Engineer: A phenylalanine on one of the target's helices lies among the nonpolar side chains of this site, with acidic residues nearby. The target is a nuclear transport factor 2 family protein from Actinomycetes, and its partner is a 77-residue minibinder.

Target sequence: MTVAEHTTGRFPAEAAVARYFAAIAGRDALAWAENFAADGRSEDPVGGEPVVGREALRAFQQGIFDAFPVMSLRPVTHYYGGHQAAVTWTGHVEADGRGADFDGVNTYEVGADGLIIRQKAFWDMAGVQQQLSQA

Starting binder: GISREFFREAARELRELVGDRAYESLYALPLAVAERTDDPEARRRGLENFVLAAIAFAERRGDPSAEALKRLAERVA

Co-folded model of the target and the binder:
């Protein structure tokens, strides 16, 4: 991909956020993980165990894609400040005739190299589990 | 592919190796979903990826559970 595919953003974190959601839309766990710094971390949801490092991130994200043949995460409102961002989103997952709709907020801290140092996600995992149990 | 019975045994071992907190926050939801699929290869692939993620994280921390997780990955492969 060329540099021309990056939007000319006003804020350093814009490209990393765009790549984050694009990789999920494309179900590309490698691209998703490579968008993180080598020791980058995902806290998703916040309060649980983080996933740290590109190989752990890649394998974890691939496992999620494998579990949910239908998964979408749509950014709604973006807030940027320097190398940080907060983005609200809506999400939908489906597996084996069961589905869940949910929403949340992600925050991002992005390094000077444009890669995600830390991503956090705030959402109600117990609520999603409940919906998926209701088949 | 793997049977649901093997999946459940392997998931239980994963839980023992990573601990309850990590299992509940990272693995429990997607593995409960993956267990329900009728495709034994999808079950195998899904479980394998989560075990690989656990290995990579354990190795990064120097956690002795990494060796047991690698043996589990070999049985899932």
């Amino acid at each position: 991909m060329t540099v021309a595919e990056h939007t000319t953003g006003r804020f350093p974190a814009e490209a990393a956020v765009a790549r984050y959601f694009a990789a999920i839309a494309g179900r590309d766990a490698l691209a998703w993980a490579e968008n993180f710094a080598a020791d980058g971390r995902s806290e998703d949801p916040v309060g649980g165990e983080p996933v740290v490092g590109r190989e752990a991130l890649r394998a974890f994200q691939q496992g999620i894609f494998d579990a949910f043949p239908v998964m979408s995460l749509r950014p709604v409102t973006h807030y940027y400040g320097g190398h940080q961002a907060a983005v609200t989103w809506t999400g939908h997952v489906e597996a084996d005739g069961r589905g869940a709709d949910f929403d949340g907020v992600n925050t991002y801290e992005v390094g000077a190299d444009g890669l995600i140092i830390r991503q956090k996600a705030f959402w109600d995992m117990a609520g999603v589990q409940q919906q998926l149990s209701q088949a | 592919g793997i049977s649901r019975e093997f999946f459940r045994e392997a998931a239980r071992e994963l839980r023992e190796l990573v601990g309850d907190r990590a299992y509940e926050s990272l693995y429990a939801l997607p593995l409960a979903v993956a267990e329900r699929t009728d495709d034994p290869e999808a079950r195998r692939r899904g479980l394998e990826n989560f075990v690989l993620a656990a290995i990579a994280f354990a190795e990064r921390r120097g956690d002795p559970s990494a060796e047991a997780l690698k043996r589990l990955a070999e049985r899932v492969a």

Analyst: That residue is target F60, and the binder covers it with helices 2 and 3. Every structure and outcome here is a prediction, with no affinity measurement behind it. Each step is compared with the template, meaning the best design so far.

Engineer: Binder F57, on helix 3, rests against target E49 and V52. What does F57L do?

Analyst: Predicted affinity rises sharply, and L57 enters the template. The leucine keeps target V52 and trades E49 for V51 and A56, while binder R60 gains a hydrogen bond to the backbone of target V52. A compact, branched side chain probably fits this nonpolar patch better than a rigid ring.

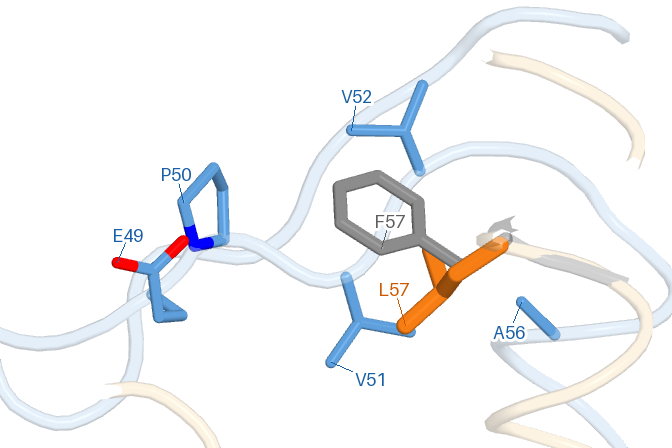
Binder F57L beside target E49, P50, V51, V52 and A56, with the old side chain gray, the new one orange and target residues blue. These views use one predicted model apiece and draw its polar contacts as dashes; only those that persist from model to model count as bonds in the text.

Engineer: In this template, binder R45 on helix 3 only grazes target D66. How does R45Y fare?

Analyst: It is strongly disfavored by the calculation, so R45 stays. The variant cannot be placed reliably on the target, leaving no new contacts to interpret. Losing a positive charge near target D66 may matter, or the ring may fit poorly, but such a light contact hardly explains so large an effect.

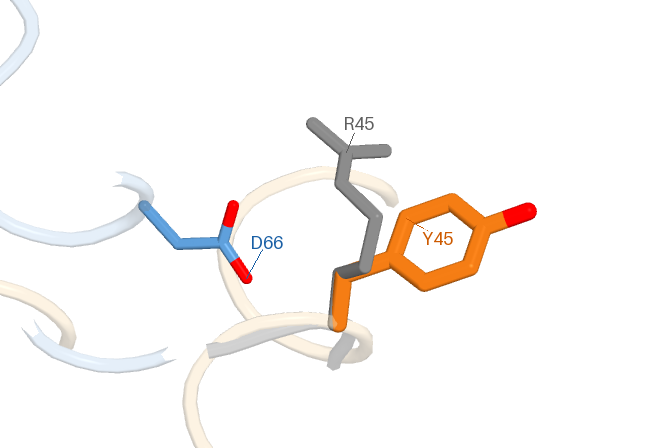
Binder R45Y near target D66, with the variant laid onto the earlier design's pose.

Engineer: Binder S25, on helix 2, touches target G48 and hydrogen-bonds to the backbone of E49. What about S25D?

Analyst: Predicted affinity is about the same, and the template keeps serine. Aspartate preserves both interactions and also leans on target E49, bringing like charges together. The added contact and the repulsion may offset each other.

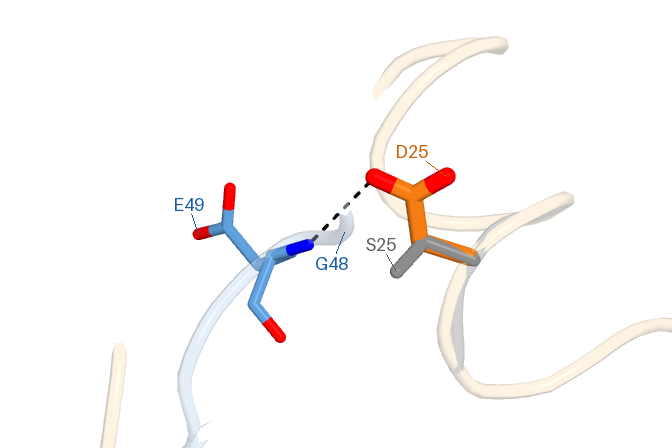
Binder S25D with target G48 and E49.

Engineer: R21E reverses a charge on binder helix 2, where the arginine forms a salt bridge with target E49. What follows?

Analyst: The replacement is predicted to be tolerated, with no gain to carry forward. E21 makes no lasting contact with the target. The bridge seems dispensable, perhaps because exposed ion pairs contribute little in water.

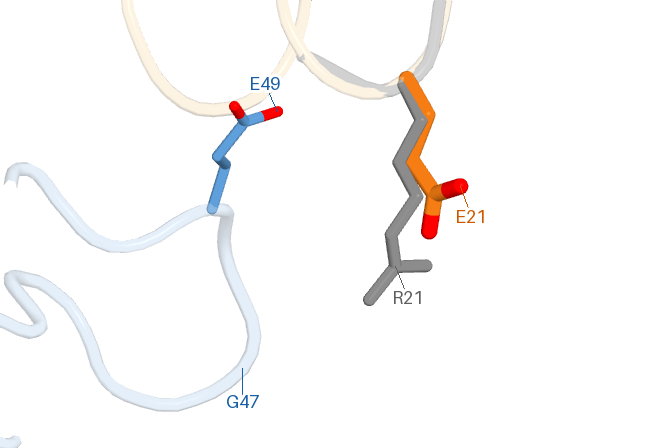
Binder R21E with target G47 and E49.

Engineer: Farther along helix 2, binder V33 lies against target F68. How does V33T compare?

Analyst: The calculation has no real preference, so valine remains. Threonine still meets target F68, and binder D38 now sits near the like-charged target D96. Threonine has much the same branched shape as valine, which may be enough for this contact.

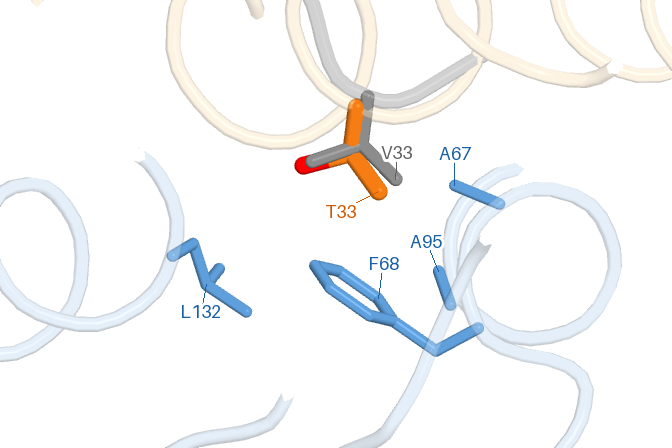
Binder V33T among target A67, F68, A95 and L132.

Engineer: Its neighbor on the helix, binder A34, has no consistent contact with the target. What happens with A34L?

Analyst: This step is expected to enhance affinity, and L34 joins L57 in the template. Leucine reaches target A67. The longer side chain probably buries nonpolar surface that alanine is too short to cover.

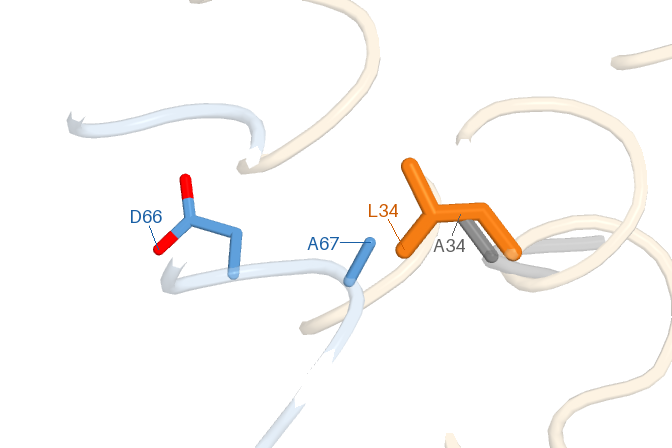
Binder A34L beside target D66 and A67.

Engineer: Binder L29, also on helix 2, sits against target M125 and Q129. And L29V?

Analyst: Predicted affinity holds level, and L29 is retained. Valine touches the same residues on that target helix, suggesting that the contact does not need leucine's full length.

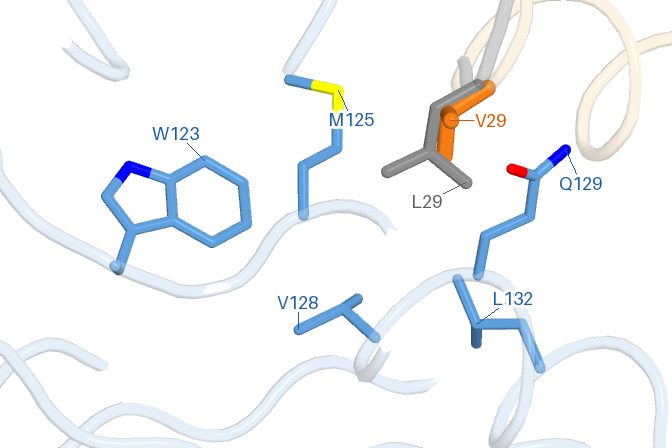
Binder L29V with target W123, M125, V128, Q129 and L132.

Engineer: Back on helix 3, binder L57 nestles against target V51, V52 and A56. What is the result of L57M?

Analyst: It is predicted to be tolerated without advantage, so leucine stays. Methionine keeps target V51 and A56 but loses V52, and binder R60 loses its hydrogen bond to that residue's backbone. This suggests that aliphatic packing against target V51 and A56 matters more than the hydrogen bond.

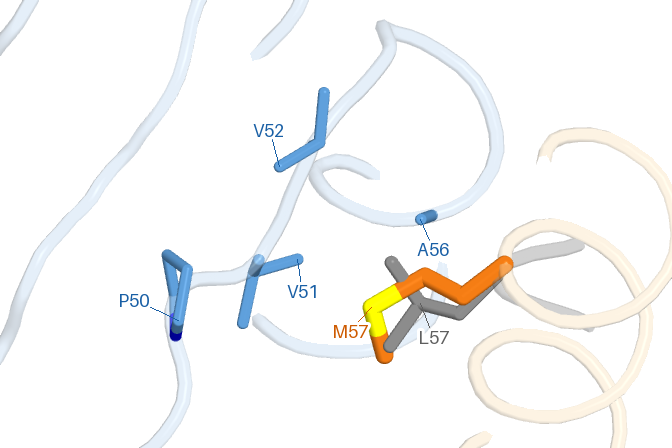
Binder L57M with target P50, V51, V52 and A56.

Engineer: Binder A28 is on helix 2, without a regular partner on the target. Where does A28G come out?

Analyst: About even in predicted affinity, and the template is unchanged. Glycine finds no partner either. It generally makes helices less stable, but no such cost is evident in this comparison.

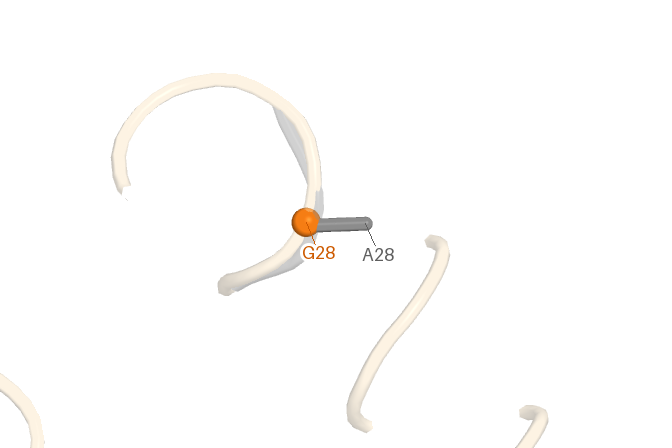
Binder A28G, with no target residue close enough to be drawn.

Engineer: On helix 3, binder N49 touches target Q62 and hydrogen-bonds to D66. What does N49I bring?

Analyst: Predicted affinity falls steeply, and N49 is kept. Isoleucine contacts target A59 and Q62, but its side chain cannot hydrogen-bond to D66. Other contacts disappear too: binder Y27 with target F60, binder R45's packing with target D66, and binder T37's backbone hydrogen bond to target D96. The asparagine may therefore help set how the whole binder sits.

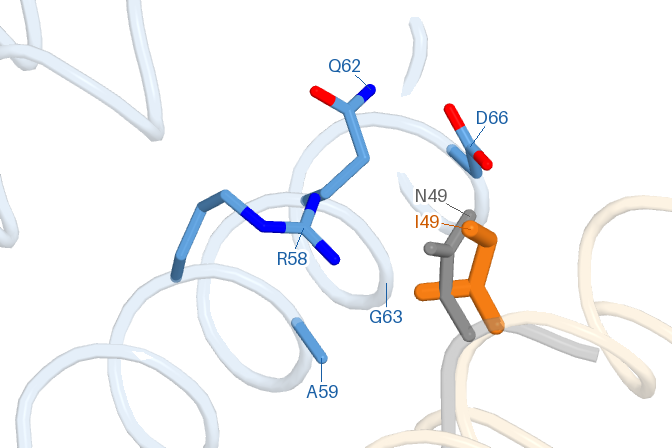
Binder N49I among target R58, A59, Q62, G63 and D66.

Engineer: Binder R21 currently pairs with target E49 and hydrogen-bonds to the backbone of G47. What about R21K?

Analyst: It is neither favored nor disfavored by the calculation, so arginine remains. Lysine keeps the charge but holds neither contact. Taken with R21E, this implies that the position contributes little to predicted binding.

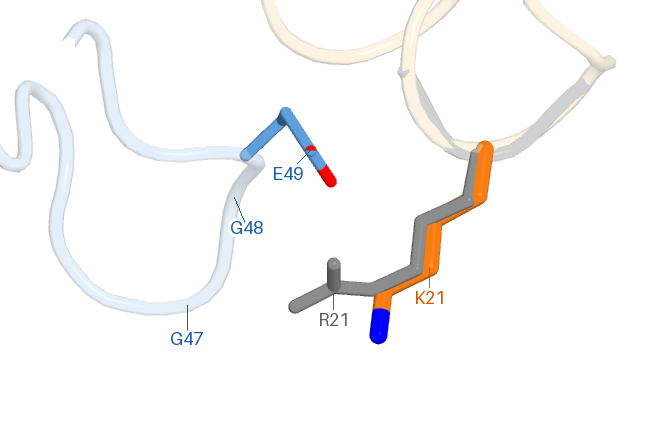
Binder R21K with target G47, G48 and E49.

Engineer: Next to it on helix 2, binder A22 touches target E49. How does A22Q do?

Analyst: Affinity is expected to stay much as it is, and the replacement is not adopted. Glutamine still meets target E49, and binder S25 now packs against that residue too. Extra contact with this glutamate apparently adds little.

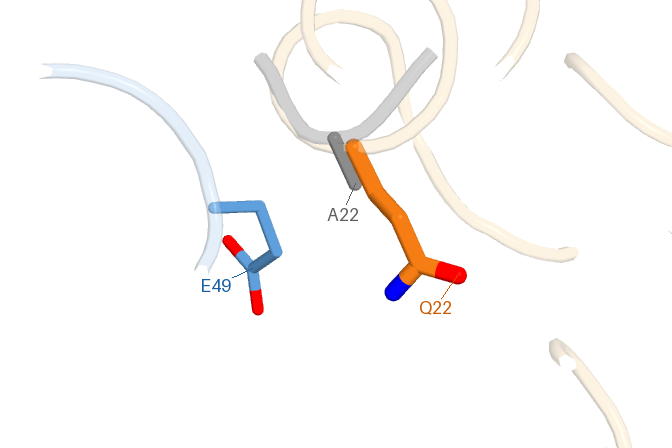
Binder A22Q beside target E49.

Engineer: Binder L34 rests on target A67. What is the prediction for L34P?

Analyst: It is predicted to be damaging, so the template keeps leucine. Proline makes no stable target contact, although binder V33 picks up target A95. Losing the leucine's reach is a likely cause, and proline, which lacks a backbone amide hydrogen, may also disturb helix 2.

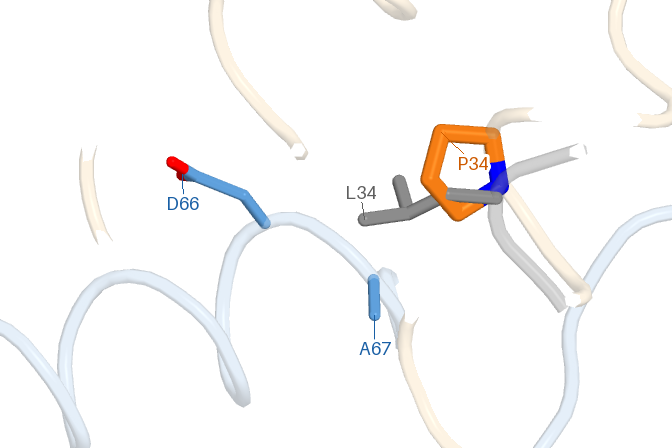
Binder L34P beside target D66 and A67.

Engineer: A22Y puts an aromatic ring where the binder's alanine meets target E49. What is the effect?

Analyst: Predicted affinity scarcely moves, and A22 stays. As with glutamine, both the new side chain and binder S25 lie against target E49. The position seems to have room for larger residues without rewarding them.

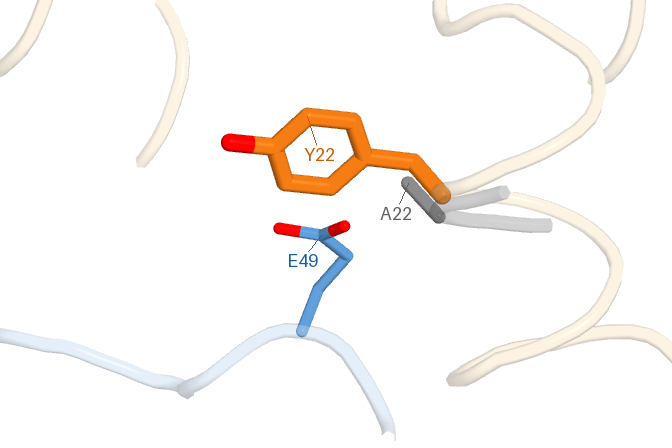
Binder A22Y beside target E49.

Engineer: Binder A53, on helix 3, faces target A56, A59 and F60. How does A53L turn out?

Analyst: The calculation rates it on a par with the template, which keeps alanine. Leucine retains target A56 and F60 and exchanges A59 for V51, while binder N49 gains a hydrogen bond to target R58. However, binder Y27 and F50 lose target F60, and binder L57 loses target V52. The added bulk appears to redistribute the packing with no net benefit.

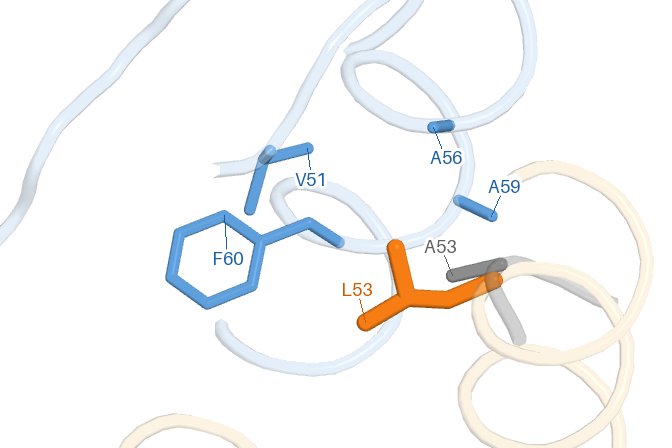
Binder A53L among target V51, A56, A59 and F60.

Engineer: At the end of helix 2, binder R36 lies against the like-charged target R98 and hydrogen-bonds to the backbone of target L132. What does R36N do?

Analyst: This step is predicted to be neutral, so R36 remains. Asparagine gives up those contacts and only brushes target D96. Relief from charge repulsion may balance the lost interactions.

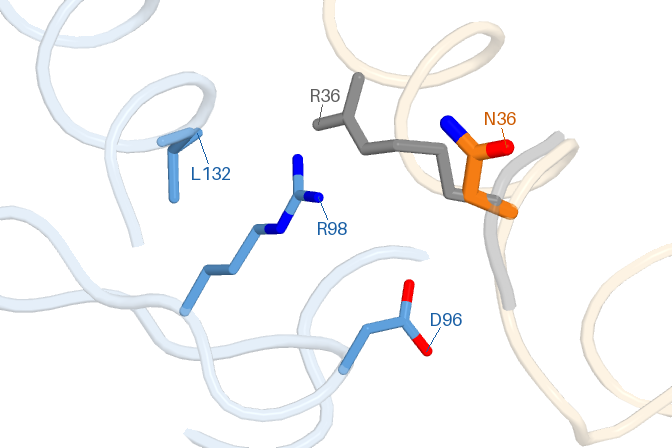
Binder R36N with target D96, R98 and L132.

Engineer: Which design stands highest overall?

Analyst: The one carrying F57L and A34L. It is strongly favored over the start by the calculation, and its interface is modelled with confidence.

Its sequence is: GISREFFREAARELRELVGDRAYESLYALPLAVLERTDDPEARRRGLENFVLAAIALAERRGDPSAEALKRLAERVA

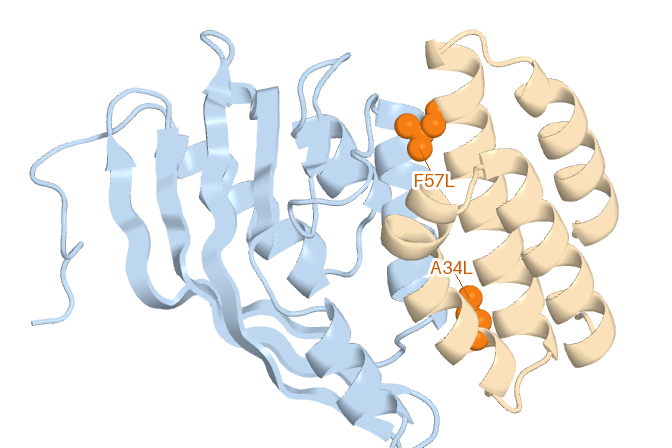
The whole final complex, with the target pale blue, the binder pale orange and the side chains changed by F57L and A34L as orange spheres.

Engineer: What does this target want from a binder?

Analyst: The predictions favor nonpolar packing supported by a well-placed polar contact. Binder position 57 does best with leucine or methionine against target V51 and A56, and position 34 with leucine reaching target A67. Binder L26, Y27, P30, F50 and A53 cover the surface around target F60 and I64, though of these only A53 is varied here. Near target D66, the predictions favor keeping binder N49 for its hydrogen bond and R45, plausibly for its positive charge.

Binder positions 21, 22, 25, 28, 29, 33, 36 and 53 accept the replacements tried with no predicted gain, so an added contact or a lost salt bridge need not change the outcome. The binder residues to avoid, by these predictions, are phenylalanine at 57, alanine or proline at 34, tyrosine at 45 and isoleucine at 49.